The starting design is a 72-residue helical minibinder against RNA polymerase factor sigma C from Bacillales.

Target sequence: MDNSEKDSLLETMMITYGDQLTRLAYSYVRDKEIAKDLVQDVFIKSYINWEKFRHESSVKTWLYRITINTAKDYLKSWSYRKLKVSELYQFNTKSNASSEDEALHNWEKNNVKHTVFDLSTKYREVIFLYYYEEFTIKEISELMNIPMSTVKTRLGRGKSKLKEKLERAEIVG

Starting binder: ESKADRRRRQAYKENLSPKGMEKALQKNLKRFIKLIKQLDKSKSKKRRKELLREIKPAKRAIMILIEELRKQ

Co-folded model of the target and the binder:
């Protein structure tokens, strides 16, 4: 592929998948600005490594795989661990300014989303891919290079954990 | 979205026609690709950090321009 075609392909990938990849990265890191930075790395990697693309999968699948791996590497990084510790310390400096009525309404609106983010990464990722991105079990198996039986088990366990957490939230709330 | 991104979006909306936004998109794409090519050739950690710092606003501008052009 010549440089002109490669440049045009990058433009097409950014237009077509930019928002989707950012949403996928966000499902891992729960921070929009970090998710945008991760997707920047994805487009850099895809451009540099385009000639190494084996064409054994679609471009979409390839970009999703790079995004998942990039996000998981970030979650393992020292920078992420240090940010999480800082967020815990900030919880100790609470303001009394918020309305209880607004807080309760916002909490109810975000309860399912918040509960999904409480799942560990291995359950959260298959839940998002299956229910939000509408990938089949076979596609998730190929995307993540894990057996279909493992995908099914993680979906089942993930749903059970999500149901349990939502039932507990209703009792408290 | 960050304050910088919000300011960038507003400046585009106030100062550019849709045709002007298309030209800005192509300019930022050319810049983004040029910087990636320089990053690929660079072996210095200092130079790579400088290039990544320059790449970030170009990528952000591209995505904002795509979003705004879709509203047309």
């Amino acid at each position: 592929m010549d440089n002109s075609e490669k440049d045009s392909l990058l433009e097409t990938m950014m237009i077509t998948y930019g928002d989707q990849l950012t949403r996928l990265a966000y499902s891992y890191v729960r921070d929009k600005e970090i998710a945008k930075d991760l997707v920047q790395d994805v487009f850099i990697k895809s451009y540099i490594n385009w000639e190494k693309f084996r064409h054994e999968s679609s471009v979409k699948t390839w970009l999703y795989r790079i995004t998942i791996n990039t996000a998981k590497d970030y979650l393992k990084s020292w920078s992420y661990r240090k940010l999480k510790v800082s967020e815990l310390y900030q919880f100790n400096t609470k303001s009394n300014a918020s309305s209880e009525d607004e807080a309760l309404h916002n909490w109810e609106k975000n309860n399912v989303k918040h509960t999904v983010f409480d799942l560990s990464t291995k359950y959260r990722e298959v839940i998002f891919l299956y229910y939000y991105e509408e990938f089949t079990i076979k596609e998730i198996s190929e995307l993540m290079n894990i057996p279909m039986s493992t995908v099914k088990t993680r979906l089942g366990r993930g749903k059970s954990k999500l149901k349990e957490k939502l039932e507990r939230a209703e009792i408290v709330g | 979205e960050s304050k910088a991104d919000r300011r960038r979006r507003q400046a585009y909306k106030e100062n550019l026609s849709p045709k002007g936004m298309e030209k800005a998109l192509q300019k930022n794409l050319k810049r983004f690709i040029k910087l990636i090519k320089q990053l690929d050739k660079s072996k210095s950690k200092k130079r790579r950090k400088e290039l990544l710092r320059e790449i970030k606003p170009a990528k952000r501008a591209i995505m904002i321009l795509i979003e705004e052009l879709r509203k047309q």

All structures here are computed predictions, and all outcomes come from evaluating their interfaces rather than from measurement.

The binder lays its second and third helices against helices near the target's N-terminus. Binder Phe32, Ile33, Ile36, Leu39, Ile55, Ile62 and Ile66 cover a hydrophobic surface formed by target Leu10, Met14, Ile15, Ile44, Tyr47 and Ile48. Around it, binder Lys56, Arg60 and Arg70 form salt bridges with the target's acidic residues. Each trial changes the parent sequence, meaning the best design so far.

## Trial 1: I36W

With I36W, the design is predicted to bind much more weakly. Ile36, in binder helix 2, nestles against target Ile44, Tyr47 and Ile48. The tryptophan variant cannot be placed reliably on the target, perhaps because the indole is too bulky for that space. Ile36 stays.

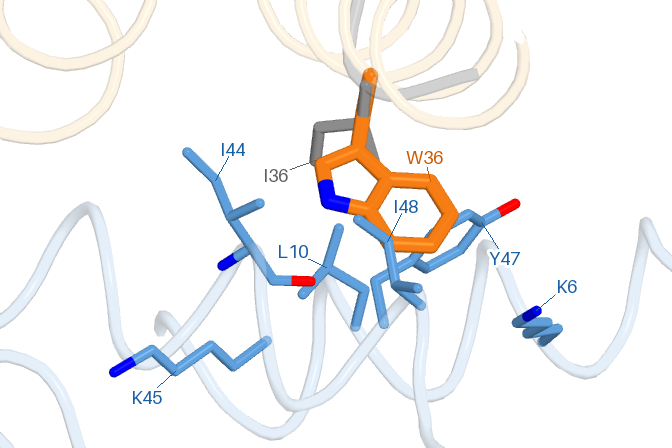
I36W laid onto the parent's pose, with the old side chain gray, the new one orange and target residues, including Ile44, Tyr47 and Ile48, blue. The close-ups each come from a single predicted structure, whose polar contacts are dashed; the discussion ignores those that don't recur across predictions.

## Trial 2: R70V

The R70V variant is predicted to bind more weakly and is dropped. Near the end of binder helix 3, Arg70 forms a salt bridge with target Asp19 and a hydrogen bond to the backbone of target Ile15. Valine's side chain can do neither, which may explain why the variant's position is uncertain.

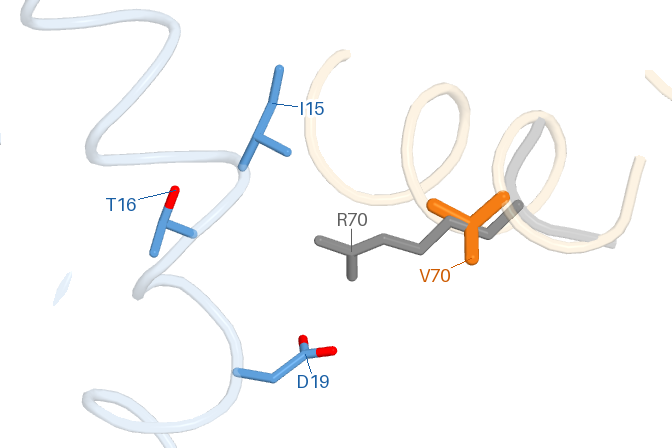
R70V laid onto the parent's pose, beside target Ile15, Thr16 and Asp19.

## Trial 3: D5A

D5A leaves predicted binding about the same. Asp5, in binder helix 1, lies near the like-charged target Glu33, whereas alanine has no consistent partner. Elsewhere, binder Phe32 gains contact with target Phe43, and binder Ser2 loses its backbone hydrogen bond to Glu33. These effects may offset one another. The change is not kept.

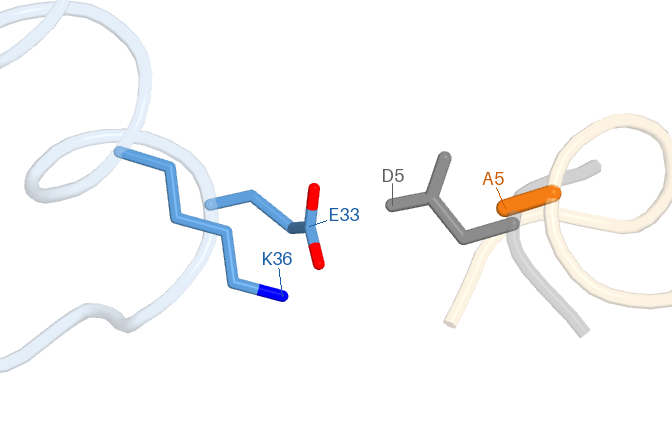
D5A with target Glu33 and Lys36.

## Trial 4: F32R and I66V

Together, F32R and I66V give a design predicted to bind far more weakly. In the parent sequence, Phe32 of helix 2 covers target Leu10 and Met14, and Ile66 of helix 3 meets target Ile15. No dependable arrangement emerges for the variant. A charge on the hydrophobic surface could be costly, as could a shorter side chain, but their shares cannot be separated. Both are dropped.

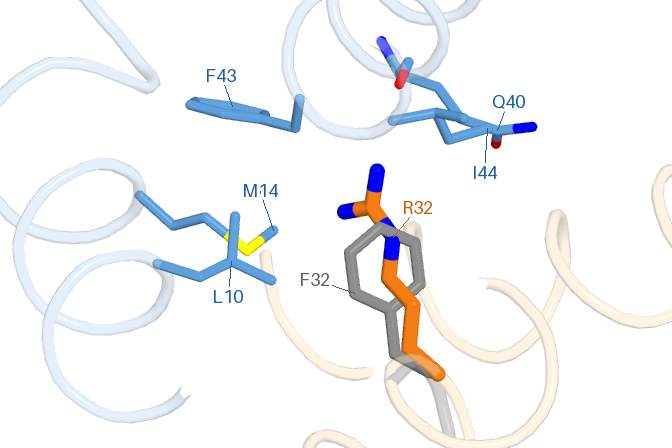
F32R laid onto the parent's pose, near target Leu10, Met14 and Phe43.

## Trial 5: Q26R

Q26R is predicted to bind more weakly, so Gln26 remains. This residue of binder helix 2 hydrogen-bonds to target Glu11. Arginine could in principle pair with that carboxylate, but the variant's placement is unresolved, and the contacts do not explain the loss.

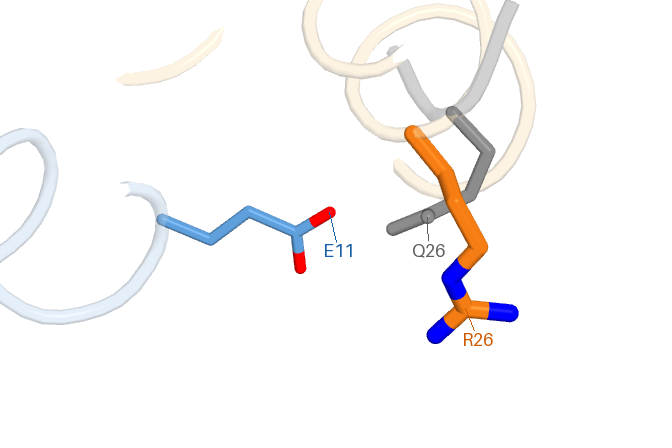
Q26R with target Glu11.

## Trial 6: K37R and E67Q

Carrying K37R and E67Q, the binder is predicted to bind more tightly. In helix 2, Lys37 simply rests against target Tyr47, while Arg37 hydrogen-bonds to it and forms a salt bridge with target Asp7. In binder helix 3, Glu67 sits near the like-charged target Asp19, while neutral Gln67 hydrogen-bonds to it. Binder Phe32 also picks up target Phe43.

Both changes appear to suit the acidic surroundings, though this trial isolates neither. The variant becomes the parent sequence.

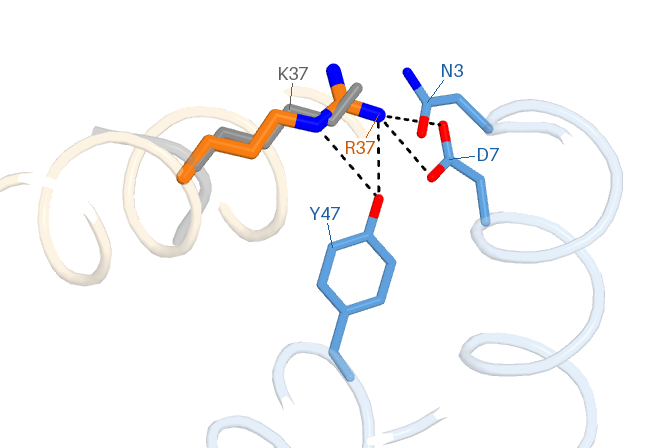
K37R with target Asn3, Asp7 and Tyr47.

## Trial 7: I36W and M63Y

The combination of I36W and M63Y is predicted to bind much more weakly and is set aside. Binder Ile36 sits among target Ile44, Tyr47 and Ile48, and Met63 of binder helix 3 lies over target Gly18. Rigid rings might crowd either site, although the variant's model is too uncertain to show this. Given trial 1, tryptophan alone could account for the loss.

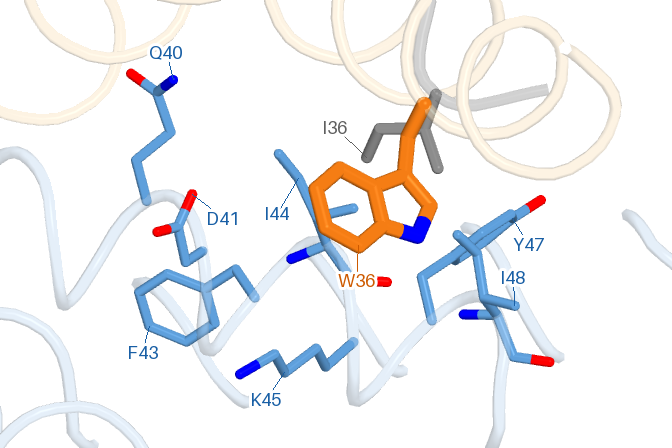
I36W laid onto the parent's pose, among target residues including Ile44, Tyr47 and Ile48.

## Trial 8: I55N and R70L

I55N with R70L is predicted to bind far more weakly. Both lie in binder helix 3, where Ile55 touches target Gln40 and Ile44, and Arg70 holds target Asp19 and the Ile15 backbone. The variant finds no well-defined position. Asparagine probably gives up hydrophobic packing, and leucine cannot supply arginine's polar bonds. Neither is carried forward.

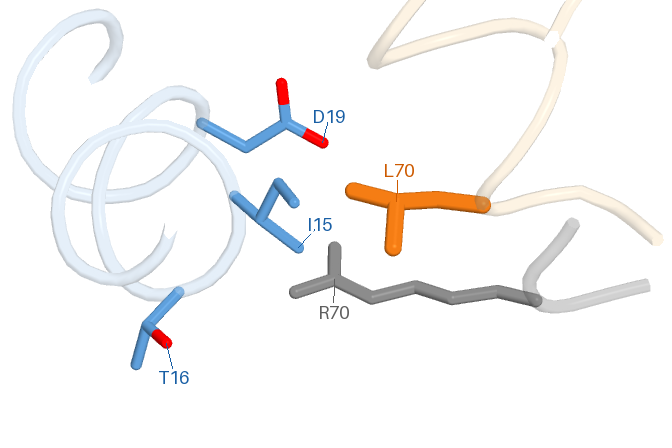
R70L with target Ile15, Thr16 and Asp19.

## Trial 9: R70Y

After R70Y, the design is predicted to bind much more weakly. Tyrosine can donate a hydrogen bond, but it lacks the charge that pairs binder Arg70 with target Asp19, and its own contacts cannot be trusted. Alongside valine and leucine, this suggests that the site needs arginine's charge and reach more than bulk. Arg70 is retained.

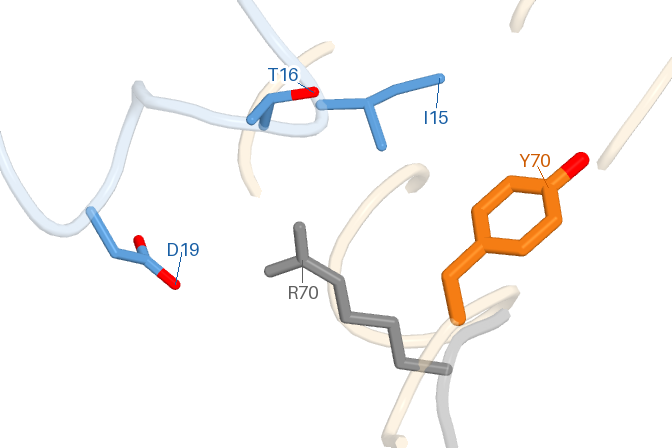
R70Y laid onto the parent's pose, next to target Ile15, Thr16 and Asp19.

## Trial 10: R37N

R37N is predicted to bind far more weakly and is discarded. Binder Arg37 links target Asp7 and Tyr47, whereas the asparagine variant has no reliable placement. Although polar, asparagine is uncharged and probably too short to span these partners.

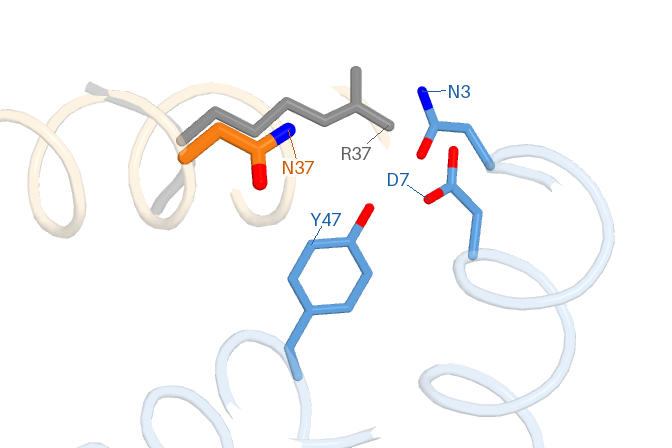
R37N laid onto the parent's pose, with target Asn3, Asp7 and Tyr47.

## Trial 11: M63R and R70E

With M63R and R70E in helix 3, the binder is predicted to bind much more weakly. Met63 covers target Gly18 and Arg70 pairs with target Asp19, but where their replacements sit is unclear. Glutamate would plausibly repel Asp19, and arginine may be costly to bury over Gly18. Either could contribute, and the parent sequence stands.

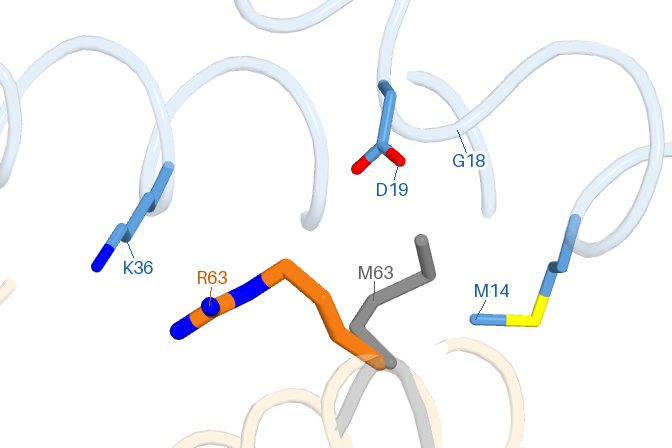
M63R laid onto the parent's pose, near target Met14, Gly18, Asp19 and Lys36.

## Trial 12: L29Y and L39H

The variant bearing L29Y and L39H is predicted to bind far more weakly. Along binder helix 2, Leu29 leans on target Glu11 and Leu39 on target Ile44. The new complex is poorly defined, so tyrosine's bulk and histidine's polarity remain only possible causes. Both leucines stay.

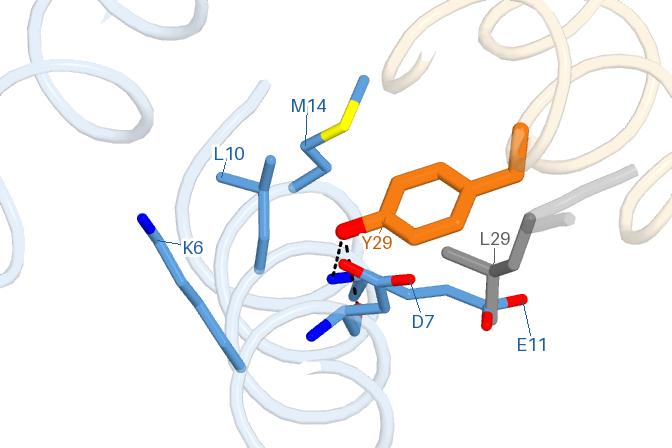
L29Y with target residues including Asp7, Leu10, Glu11 and Met14.

## Trial 13: D5Q and R37N

Pairing D5Q with R37N yields a design predicted to bind much more weakly. In the parent sequence, Asp5 lies near target Glu33 and now forms a salt bridge with target Lys36, while Gln5 has no lasting contact. The binder adopts a different pose, in which Asn37 only grazes target Tyr26 and Phe117, and arginine's bonds to target Asp7 and Tyr47 are gone. Trial 10 suggests that R37N is enough to explain the loss. Neither change is kept.

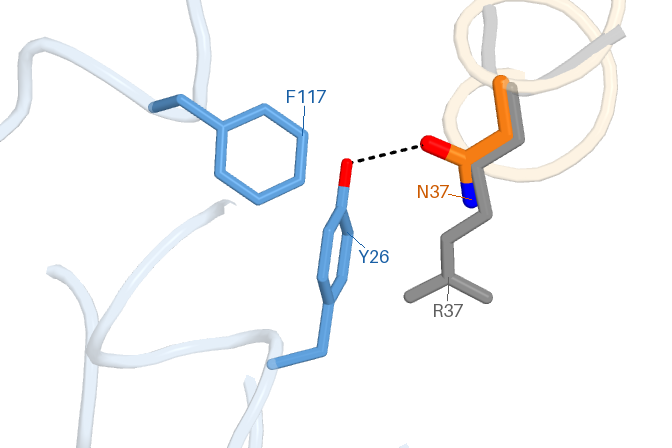
R37N with the parent laid onto the new pose, beside target Tyr26 and Phe117.

## Trial 14: I33Y

I33Y is predicted to bind far more weakly, and isoleucine stays. Ile33 of binder helix 2 fits among target Asp7, Leu10 and Tyr47. The variant does not settle convincingly on the target, possibly because a long, flat ring overfills this niche.

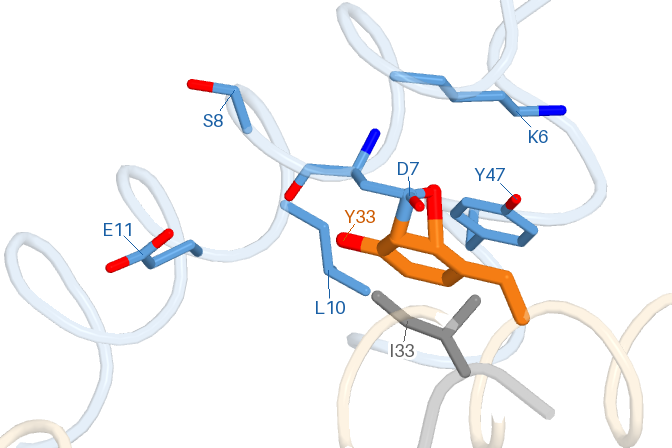
I33Y among target residues including Asp7, Leu10 and Tyr47.

## Trial 15: K59Q

With K59Q, the design is predicted to bind more tightly and becomes the parent sequence. In binder helix 3, Lys59 lies against target Gln40 and hydrogen-bonds to the backbone of target Lys36. Gln59 keeps only the Gln40 contact, so these contacts do not explain the gain. One possibility is that a neutral amide is easier to accommodate near the target's lysine.

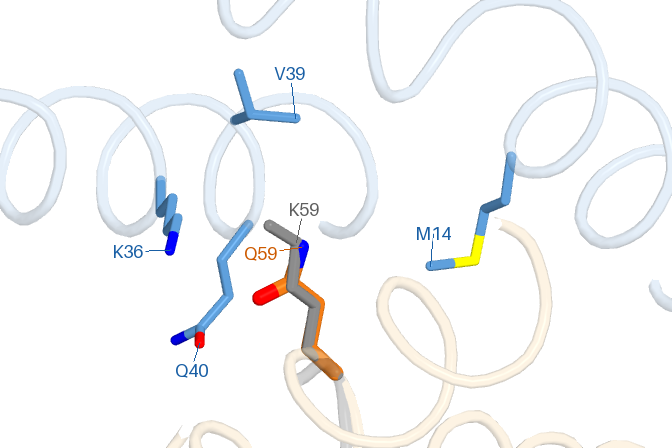
K59Q with target Met14, Lys36, Val39 and Gln40.

## The best design and what the target favors

The best design carries K37R, K59Q and E67Q, and is predicted to bind much more tightly than the start, with a confidently modelled interface.

Final binder: ESKADRRRRQAYKENLSPKGMEKALQKNLKRFIKLIRQLDKSKSKKRRKELLREIKPAQRAIMILIQELRKQ

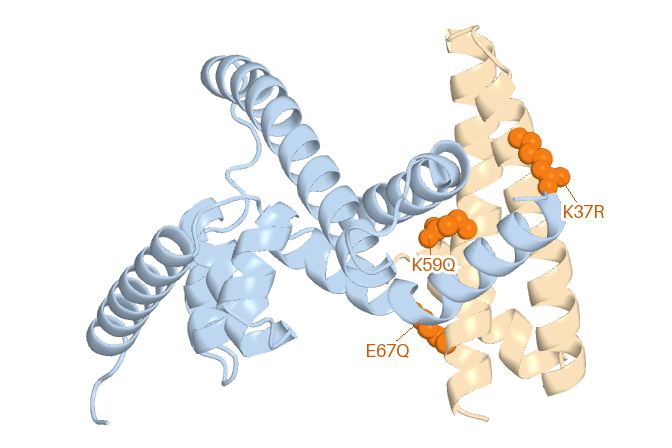
The whole final complex, with the target pale blue, the binder pale orange and the side chains changed by K37R, K59Q and E67Q as orange spheres.

The predictions favor a closely fitted hydrophobic face over target Leu10, Met14, Ile15, Phe43, Ile44, Tyr47 and Ile48. Binder positions 33 and 36 prefer isoleucine to the larger aromatics tried. Phe32, Leu39, Ile55, Ile62 and Ile66 complete the binder's face, flanked by Leu29 and Met63, though Ile62 is untested and the others are changed only in pairs.

Around that face, the predictions favor arginine at binder position 37, reaching target Asp7 and Tyr47, and at 70, reaching target Asp19 and the Ile15 backbone. Binder Lys56 and Arg60, both untested, complement the acidic patch of target Glu33 and Asp37. More positive charge is not always favored: glutamine does better than arginine at binder position 26 and lysine at 59. It also appears to suit 67, beside target Asp19, although that evidence is shared with K37R.

The changes to avoid, by these predictions, are bulky rings at binder positions 33 and 36, uncharged or acidic replacements for the arginines at 37 and 70, and probably polar or charged side chains within the hydrophobic face.